The target was a LytR/AlgR family response regulator transcription factor from an unclassified Flavihumibacter, possibly a single domain of it: MQLHELYIRNNNRRYRVALEDILLVESSNNYCRIHTTAKKSHLVRRPLEDLADKLPAEAFIRIHKSYIIGRSHIQFFEGYNVQVNDKRLPIGRAYYNELMKSMVVF

The starting binder was an antibody Fv, its heavy (HC) and light (LC) chains each numbered sequentially: VH: QVQLQQSGPELVKPGASVKISCKASGYTITDYQISWVKQRPGEGPEWIGRIYPGFGYTSSTGKFKDKATLTADKSSNTAYIHLSSLTSEDSAVYFCARLGFYPGKNYWGQGTTLTVSS VL: DIQMTQSPASLSASVGEAVTITCRLSENVESPRAWYQQKQGKSPQLLVYRTSKLAEGVPSRFSGSGSGTQFSLKINSLQPEDFGTYYCQHSGNIVVTFGGGTKLEIK

Folding the sequences together gives this model.
């Protein structure tokens, strides 16, 4: 079985983060914060666009200029918001239509 | 120096299959996604799909889902596109490309000409 | 899928002139937009990424702009080496789409 993981370098350590444990990536200027299921976060000195290039679009989706979320952690959509674990995140207006079209809805 | 070197031209009969290779040098293919693009003469590029060799994810447009299979071999640093049930409509130049939107560098293979004729 | 229309399909201009090539999307999306130049028999070459940022080595006479449903490539003071075909690109969540192209001929 292939492990789906990435490593984040911090102070001579390489922290393993499983892709399935990533709830969301939040951007602030030239930094991103990767929030995980274990109530831990990792700060990465990279713009969100770099992470968007590296994270597989099949498992992660950009919903806002400031947010990429893990698809497996989406609980529900309501209006222009999405619930991811205990967080309610805004869906950017320019991201909304494509996101809604990507879902199978009954 | 990042380079993507593709296999040579292919001349095949209708109904056959072909596998085009894209060997990367100057970086490890597990670090970035690789896209495949079809371009017929006089037409614009048409995106087929991509593979994330480091994660094993692939995707393609619905038009190509039964036509193209994307794979990669980490040990040879090579990506592949397998095209099946070939018709004359599949005659085109096929490119592999590392299409990154950060940091503003793309790398394209030189293209592989596929000719499907009776 | 999002439809994308590139215009004009062809364009003739003299060295030193300025030209503008435009792409329109059928829907308002906030997504990476790019422009490519392709010479006959060669692969496309990136000129502009993320709507307005110049790729490495691209002359400053090239510029990109736009938002919403429309984005443009402008070439100020055309040079002889600028002839070729230009393509816009839009990247959705999964699918990448290219424009139909603009053939630029230098008088």
């Amino acid at each position: 079985m292939q492990l789906h993981e990435l490593y984040i370098r911090n102070n001579n350590r390489r922290y393993r983060v499983a892709l399935e444990d990533i709830l969301l990536v939040e951007s602030s200027n030239n930094y991103c914060r990767i929030h995980t299921t274990a109530k831990k976060s990792h700060l990465v000195r990279r713009p969100l666009e770099d992470l968007a290039d590296k994270l597989p679009a099949e498992a992660f989706i950009r919903i806002h200029k400031s947010y990429i979320i893990g698809r497996s952690h989406i609980q529900f959509f309501e209006g222009y918001n999405v619930q991811v674990n205990d967080k309610r995140l805004p869906i950017g207006r320019a991201y909304y239509n494509e996101l809604m079209k990507s879902m199978v809805v009954f | 120096q990042v380079q993507l070197q593709q296999s040579g031209p292919e001349l095949v009969k209708p109904g056959a299959s072909v596998k085009i290779s894209c060997k990367a040098s100057g970086y490890t293919i597990t670090d970035y996604q690789i896209s495949w693009v079809k371009q017929r003469p006089g037409e614009g590029p048409e995106w087929i799909g991509r593979i994330y060799p480091g994660f094993g994810y692939t995707s393609s447009t619905g038009k190509f889902k039964d036509k193209a299979t994307l794979t990669a071999d980490k040990s040879s640093n090579t990506a592949y596109i397998h095209l099946s049930s070939l018709t004359s409509e599949d005659s085109a130049v096929y490119f592999c490309a590392r299409l990154g939107f950060y940091p503003g560098k793309n790398y394209w293979g030189q293209g592989t000409t596929l000719t499907v004729s009776s | 899928d999002i439809q994308m229309t590139q215009s004009p399909a062809s364009l003739s201009a003299s060295v030193g002139e300025a030209v503008t090539i435009t792409c329109r999307l059928s829907e308002n999306v906030e997504s990476p937009r790019a422009w490519y130049q392709q010479k006959q028999g060669k692969s496309p070459q990136l000129l502009v990424y993320r709507t307005s940022k110049l790729a490495e080595g691209v002359p400053s006479r090239f510029s990109g702009s736009g938002s919403g449903t429309q984005f443009s490539l402008k070439i100020n003071s055309l040079q002889p080496e600028d002839f070729g075909t230009y393509y816009c690109q839009h990247s959705g969540n999964i699918v990448v789409t290219f424009g139909g192209g603009t053939k630029l001929e230098i008088k």

All structures, and the effect of every mutation, were inferred by computation rather than measured.

The first mutant, HC p.Phe55Tyr/p.Tyr57Asp, altered CDR-H2. HC Phe55 had packed against target Leu19 and Pro56, its backbone hydrogen-bonded to His4, while HC Tyr57 lay against target His4, Pro56, Glu58 and Ala59. In summary, the pair was a large predicted setback. No reliable pose emerged, plausibly because aspartate replaced a broad ring with a negative charge beside target Glu58.

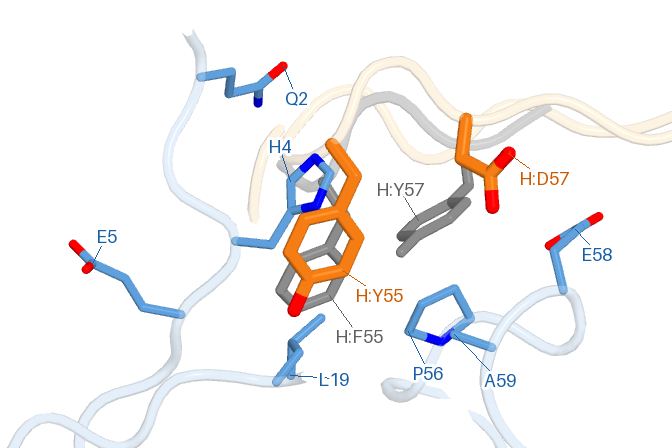
HC p.Phe55Tyr/p.Tyr57Asp overlaid on the parent's pose near target His4, Leu19, Pro56 and Glu58, with old side chains gray, new ones orange and target residues blue. The close-ups each come from a single predicted structure, whose polar contacts are dashed; some don't hold up in repeat predictions, and the text doesn't count them.

HC p.Arg50Ser/LC p.Ile94Val shortened two side chains. HC Arg50 had grazed target Ala57 and Glu58, and LC Ile94 rested on Ala57. The predicted verdict on binding was much worse. The mutant could not be placed confidently; it may have missed the positive charge near target Glu58, the extra carbon against Ala57, or both.

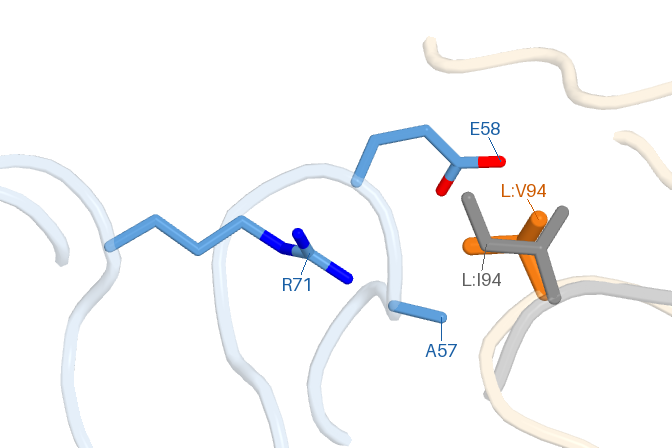
LC p.Ile94Val overlaid on the parent's pose, with target Ala57, Glu58 and Arg71.

HC p.Arg50Tyr/p.Phe55Val replaced the same arginine, along with the ring on target Leu19 and Pro56. In predicted binding, this mutant was far inferior to the parent. Its orientation was uncertain. Valine offered less hydrophobic surface and tyrosine lacked arginine's charge, but their effects were not separated.

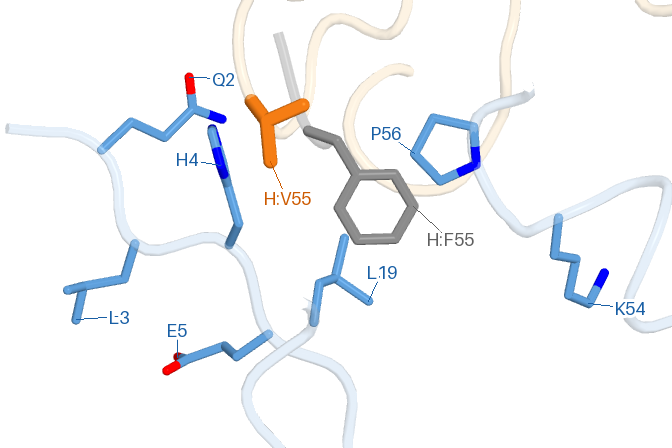
HC p.Phe55Val overlaid on the parent's pose, with target His4, Leu19 and Pro56.

HC p.Tyr32Arg/LC p.Gly92Ser changed a CDR-H1 residue that brushed target Lys54 and a CDR-L3 residue that brushed Glu98. Overall, this was a predicted improvement, and the mutant became the parent. HC Arg32 formed a salt bridge with target Asp50 and packed against Lys54 despite their like charges, while LC Ser92 remained marginal. Hydrogen bonds from HC Gln33 and LC Glu30 to the target backbone disappeared. The bridge to the acidic helix was a likely, though not isolated, source of the gain.

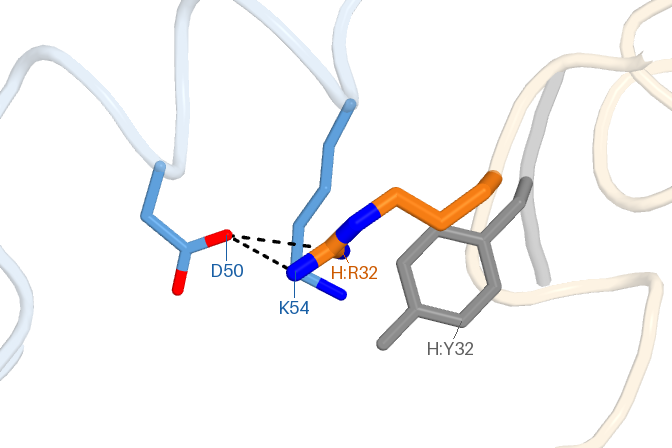
HC p.Tyr32Arg with target Asp50 and Lys54.

In HC p.Tyr52Lys/LC p.Glu30Met, the CDR-H2 tyrosine had covered target Leu55 and Pro56 and hydrogen-bonded to the Ala57 backbone; the CDR-L1 glutamate had touched target Ala94. Predicted binding worsened sharply. No dependable complex was obtained, perhaps because flexible lysine could not reproduce the ring's flat contact.

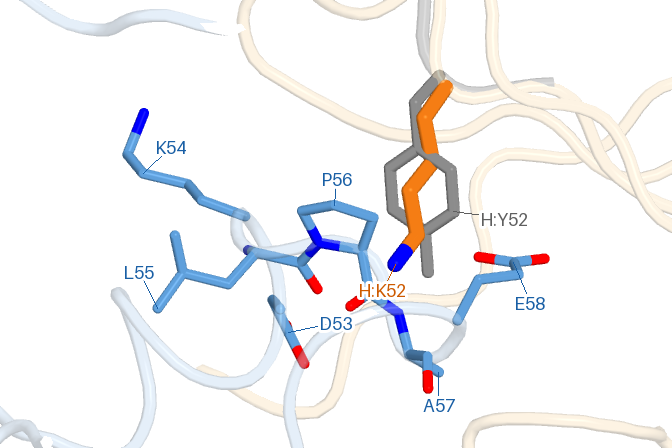
HC p.Tyr52Lys overlaid on the parent's pose, with target Leu55, Pro56 and Ala57.

HC p.Tyr52Arg changed that tyrosine on the target Leu55–Ala57 loop alone. It left the binder far below the parent in predicted binding. The pose was again unresolved, suggesting that even a planar charged group could not replace the ring and its hydroxyl.

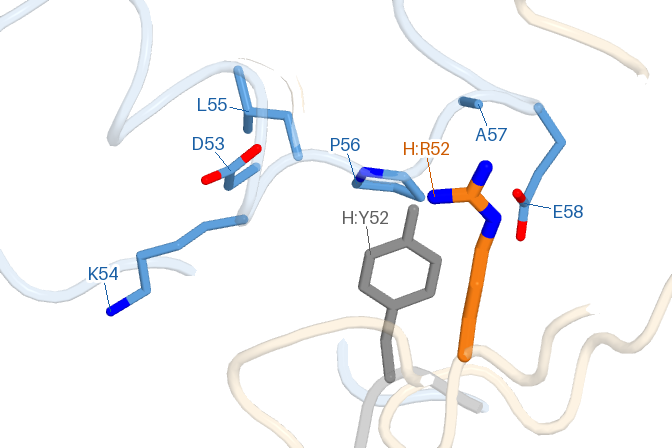
HC p.Tyr52Arg with target Leu55, Pro56, Ala57 and Glu58.

HC p.Tyr57Val/p.Ser59Asp removed the ring spanning target His4 and Pro56 and a CDR-H2 serine hydrogen-bonded to target Glu58. The net result was a major predicted setback. There was no credible pose to inspect. As in the first mutant, lost aromatic packing coincided with a carboxylate near target Glu58, and either could have been responsible.

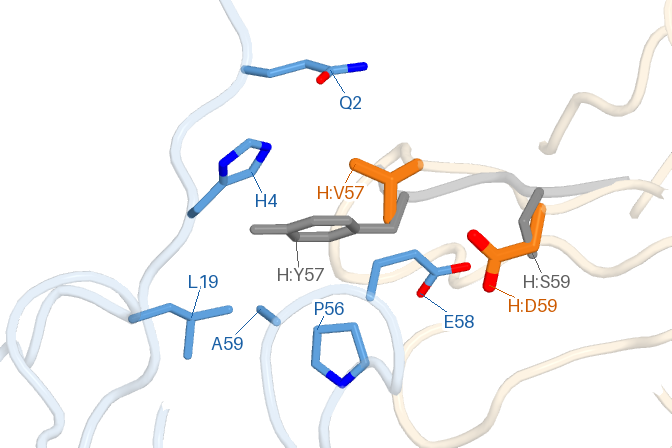
HC p.Tyr57Val/p.Ser59Asp overlaid on the parent's pose, with target His4, Pro56, Glu58 and Ala59.

HC p.Thr58Ser/p.Tyr102Phe trimmed a CDR-H2 threonine at the fringe of target Glu58 and a CDR-H3 tyrosine that packed against target Pro47, Glu49 and Asp50, its backbone bonded to Asp53. Binding was predicted to worsen. HC Ser58 stayed peripheral, while HC Phe102 kept only the Pro47 and Asp50 contacts. Hydrogen bonds appeared elsewhere, but losing the hydroxyl may have loosened the loop's seat on this polar surface.

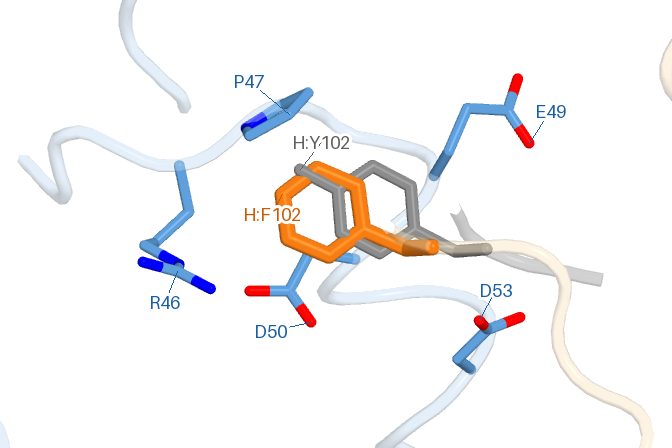
HC p.Tyr102Phe with target Pro47, Glu49, Asp50 and Asp53.

HC p.Tyr52Trp enlarged the ring that lay on target Leu55 and Pro56 and bonded to Ala57. For binding the target, the mutant was predicted to be far poorer than the parent. It had no well-defined pose. Aromaticity alone evidently did not suffice, and tyrosine's size and hydroxyl probably mattered.

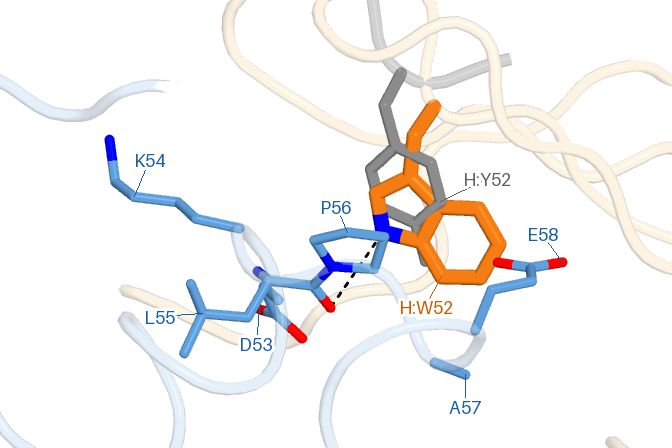
HC p.Tyr52Trp with target Leu55, Pro56, Ala57 and Glu58.

LC p.Asn28Met/p.Arg50Phe replaced a CDR-L1 asparagine skimming target Asn97 and a CDR-L2 arginine that formed a salt bridge with target Glu49, close to Arg62. Together they amounted to a severe predicted setback. Docking became uncertain, possibly because the salt bridge had been worth more than any relief from repulsion by target Arg62.

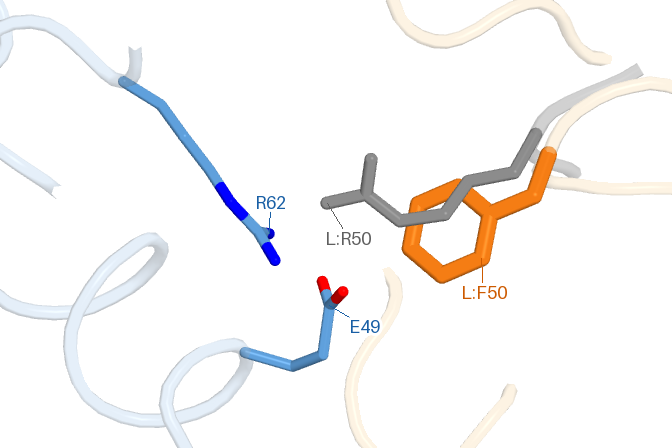
LC p.Arg50Phe overlaid on the parent's pose, with target Glu49 and Arg62.

HC p.Ser59Thr/p.Tyr102Ile put branched side chains in place of the serine bonded to target Glu58 and the tyrosine on Pro47, Glu49 and Asp50. The computed verdict was weaker binding. HC Thr59 kept the hydrogen bond but not the packing, and HC Ile102 touched only target Asp50. Both HC Phe101 and HC Ile102 lacked the parent's backbone bonds to target Asp53, suggesting a less well anchored CDR-H3.

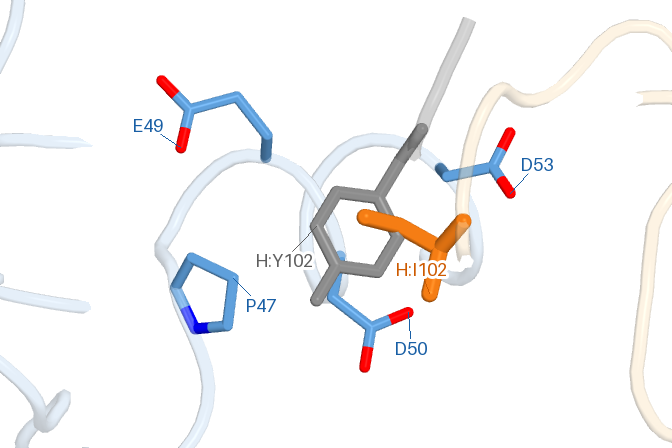
HC p.Tyr102Ile with target Pro47, Glu49, Asp50 and Asp53.

HC p.Tyr52Trp/LC p.Asn93Gly combined the larger ring at the target Leu55–Pro56 contact with removal of a CDR-L3 side chain. LC Asn93 had packed on target Ile61 and bonded through its backbone to Glu98. Predicted binding was far inferior to the parent's. No trustworthy pose resulted; since tryptophan alone had done the same, little could be learned about the glycine.

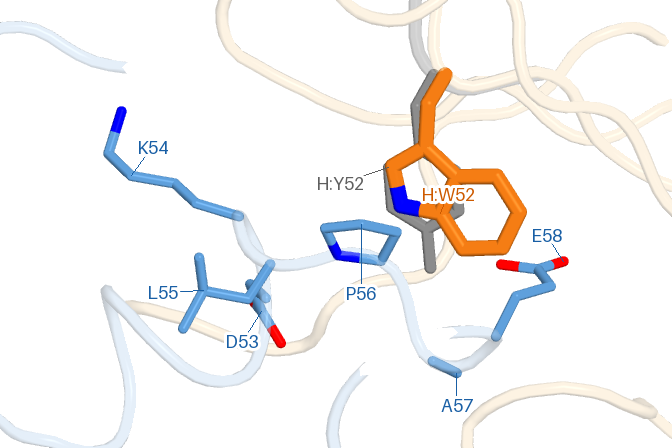
HC p.Tyr52Trp overlaid on the parent's pose, with target Leu55, Pro56 and Ala57.

HC p.Arg32Tyr/LC p.Pro32Leu reverted the arginine bridging to target Asp50 and replaced a CDR-L1 proline with no steady target contact. In sum, this was a large predicted setback. The complex was poorly defined. Because the starting design had docked with HC Tyr32, the lost bridge seemed an incomplete explanation, and the proline may have supported its loop's shape.

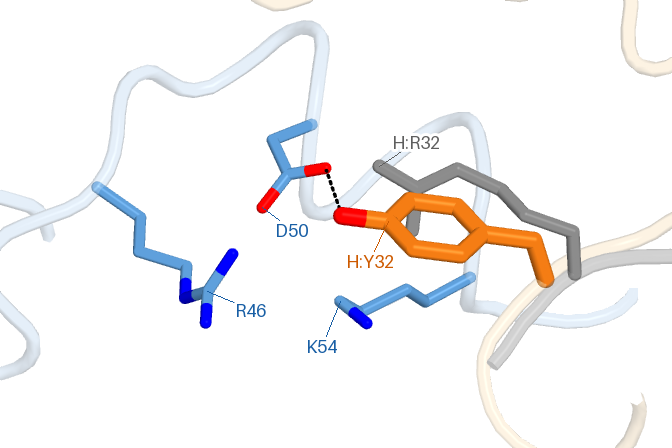
HC p.Arg32Tyr with target Arg46, Asp50 and Lys54.

HC p.Thr58Ile altered only the threonine at the edge of target Glu58. Predicted binding improved, and the mutation was carried forward. The isoleucine was just as peripheral, although distant hydrogen bonds formed from the LC Asn28 backbone to target Asn97 and from LC Asn93 to target Arg71. Local contacts did not explain the gain.

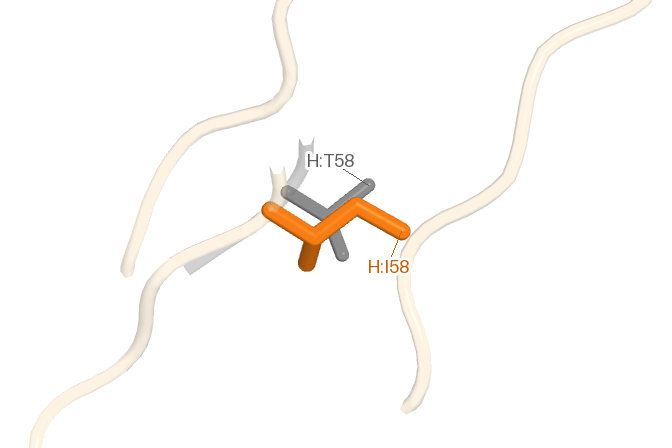
HC p.Thr58Ile, with no target residue close enough to be drawn.

HC p.Pro103Thr/LC p.Val95Leu changed a CDR-H3 and a CDR-L3 residue, neither in steady contact with the target. In predicted binding the mutant was superior to the parent, which it replaced. HC Thr103 packed against target Glu49 and Asp53 and bonded to Asp53 through both backbone and side chain. HC Tyr102 shifted from target Pro47 and Asp50 toward Ala52 and Arg62, while LC Leu95 made no steady contact. Threonine's amide hydrogen and hydroxyl, both absent in proline, probably suited the carboxylate, though the leucine could have contributed indirectly.

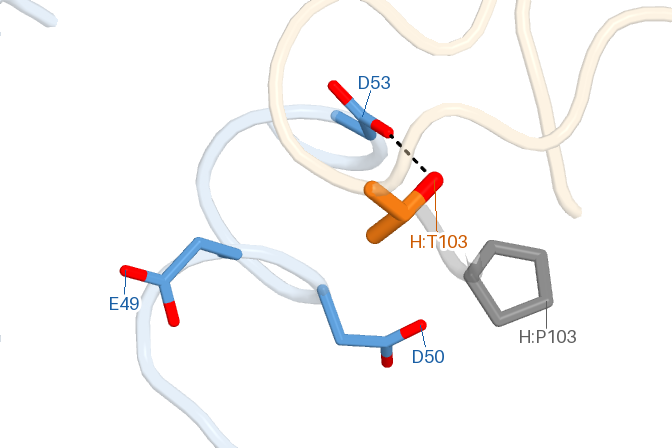
HC p.Pro103Thr with target Glu49, Asp50 and Asp53.

HC p.Arg32Glu/p.Tyr102Met reversed the charge facing target Asp50 and Lys54 and removed the ring now lying on target Glu49, Ala52 and Arg62. The overall effect was a large predicted setback. HC Glu32 bridged to target Lys54 instead of Asp50. HC Met102 touched target Glu49 and Asp53 and kept its backbone bond, but lost Ala52 and Arg62. Adding negative charge beside an acidic helix and losing the ring may each have hurt.

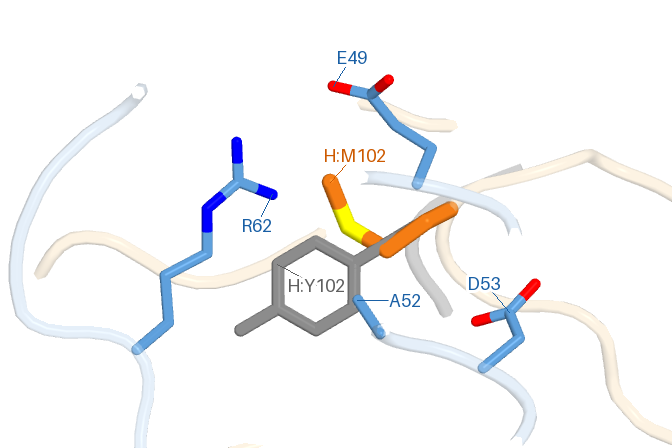
HC p.Tyr102Met with target Glu49, Ala52, Asp53 and Arg62.

HC p.Thr28Ser removed a methyl group from a CDR-H1 residue with no stable target contact. Predicted binding held about steady, and the parent was retained. The serine likewise stayed clear of the target, consistent with a conservative change outside the interface.

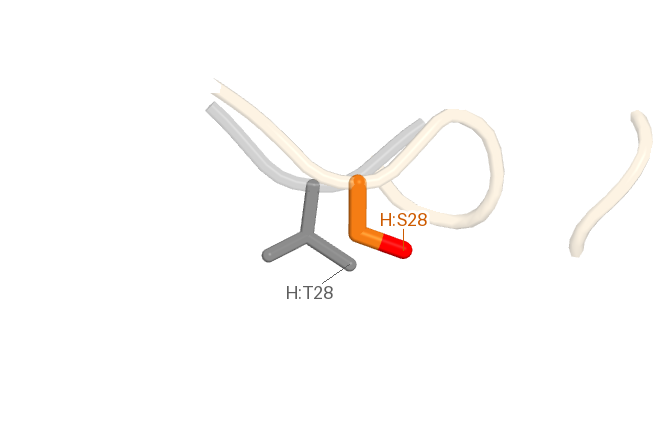
HC p.Thr28Ser, with no target residue near enough to be shown.

HC p.Thr103Ile/LC p.Ser92Gly removed two hydroxyls, one bonded to target Asp53 and the other, in this parent, to target Glu98. The mutant was predicted to bind less well than the parent. HC Ile103 kept the backbone bond and packed on target Glu49 and Asp50, but both side-chain hydrogen bonds were gone. Nonpolar contact apparently did not compensate, although the two losses could not be apportioned.

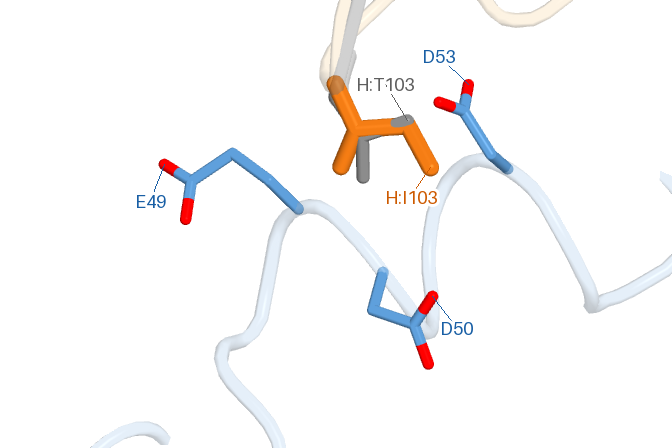
HC p.Thr103Ile with target Glu49, Asp50 and Asp53.

The best design carried HC p.Tyr32Arg/p.Thr58Ile/p.Pro103Thr and LC p.Gly92Ser/p.Val95Leu. Its predicted binding was far better than the starting design's, and its modelled interface was moderately confident. Its sequence was: VH: QVQLQQSGPELVKPGASVKISCKASGYTITDRQISWVKQRPGEGPEWIGRIYPGFGYISSTGKFKDKATLTADKSSNTAYIHLSSLTSEDSAVYFCARLGFYTGKNYWGQGTTLTVSS VL: DIQMTQSPASLSASVGEAVTITCRLSENVESPRAWYQQKQGKSPQLLVYRTSKLAEGVPSRFSGSGSGTQFSLKINSLQPEDFGTYYCQHSSNILVTFGGGTKLEIK

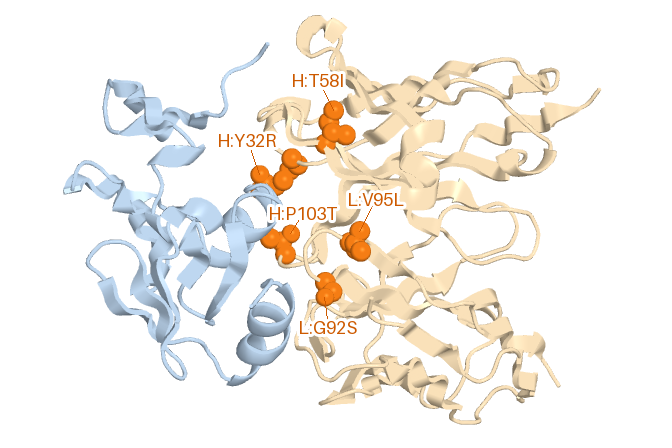
The final complex, with the target pale blue, the binder pale orange and side chains that differ from the start as orange spheres.

The predictions favored aromatic CDR-H2 residues against the target's Leu55–Ala59 loop and nearby His4 and Leu19. The evidence was clearest for HC Tyr52, where neither arginine nor tryptophan alone was tolerated; HC Phe55 and Tyr57 were changed only in pairs. Target Glu58 was met by a hydroxyl from HC Ser59 and, in the final model, a salt bridge from HC Arg50.

Along the target's acidic helix, the predictions favored positive charges and hydrogen-bond donors: LC Arg50 at Glu49, HC Arg32 at Asp50, and the HC Phe101–Thr103 backbone and Thr103 hydroxyl at Asp53, with tyrosine retained at HC 102. At the target's Ala94–Lys101 helix, the final model paired LC Ser92 and the LC Asn93 backbone with Glu98, and LC Glu27 with Lys101. Isoleucine was preferred at HC 58 for no evident reason. Mutants that replaced the CDR-H2 rings, removed the interface arginines or hydroxyls, or placed carboxylates near target Asp50 or Glu58 were all predicted to bind less well.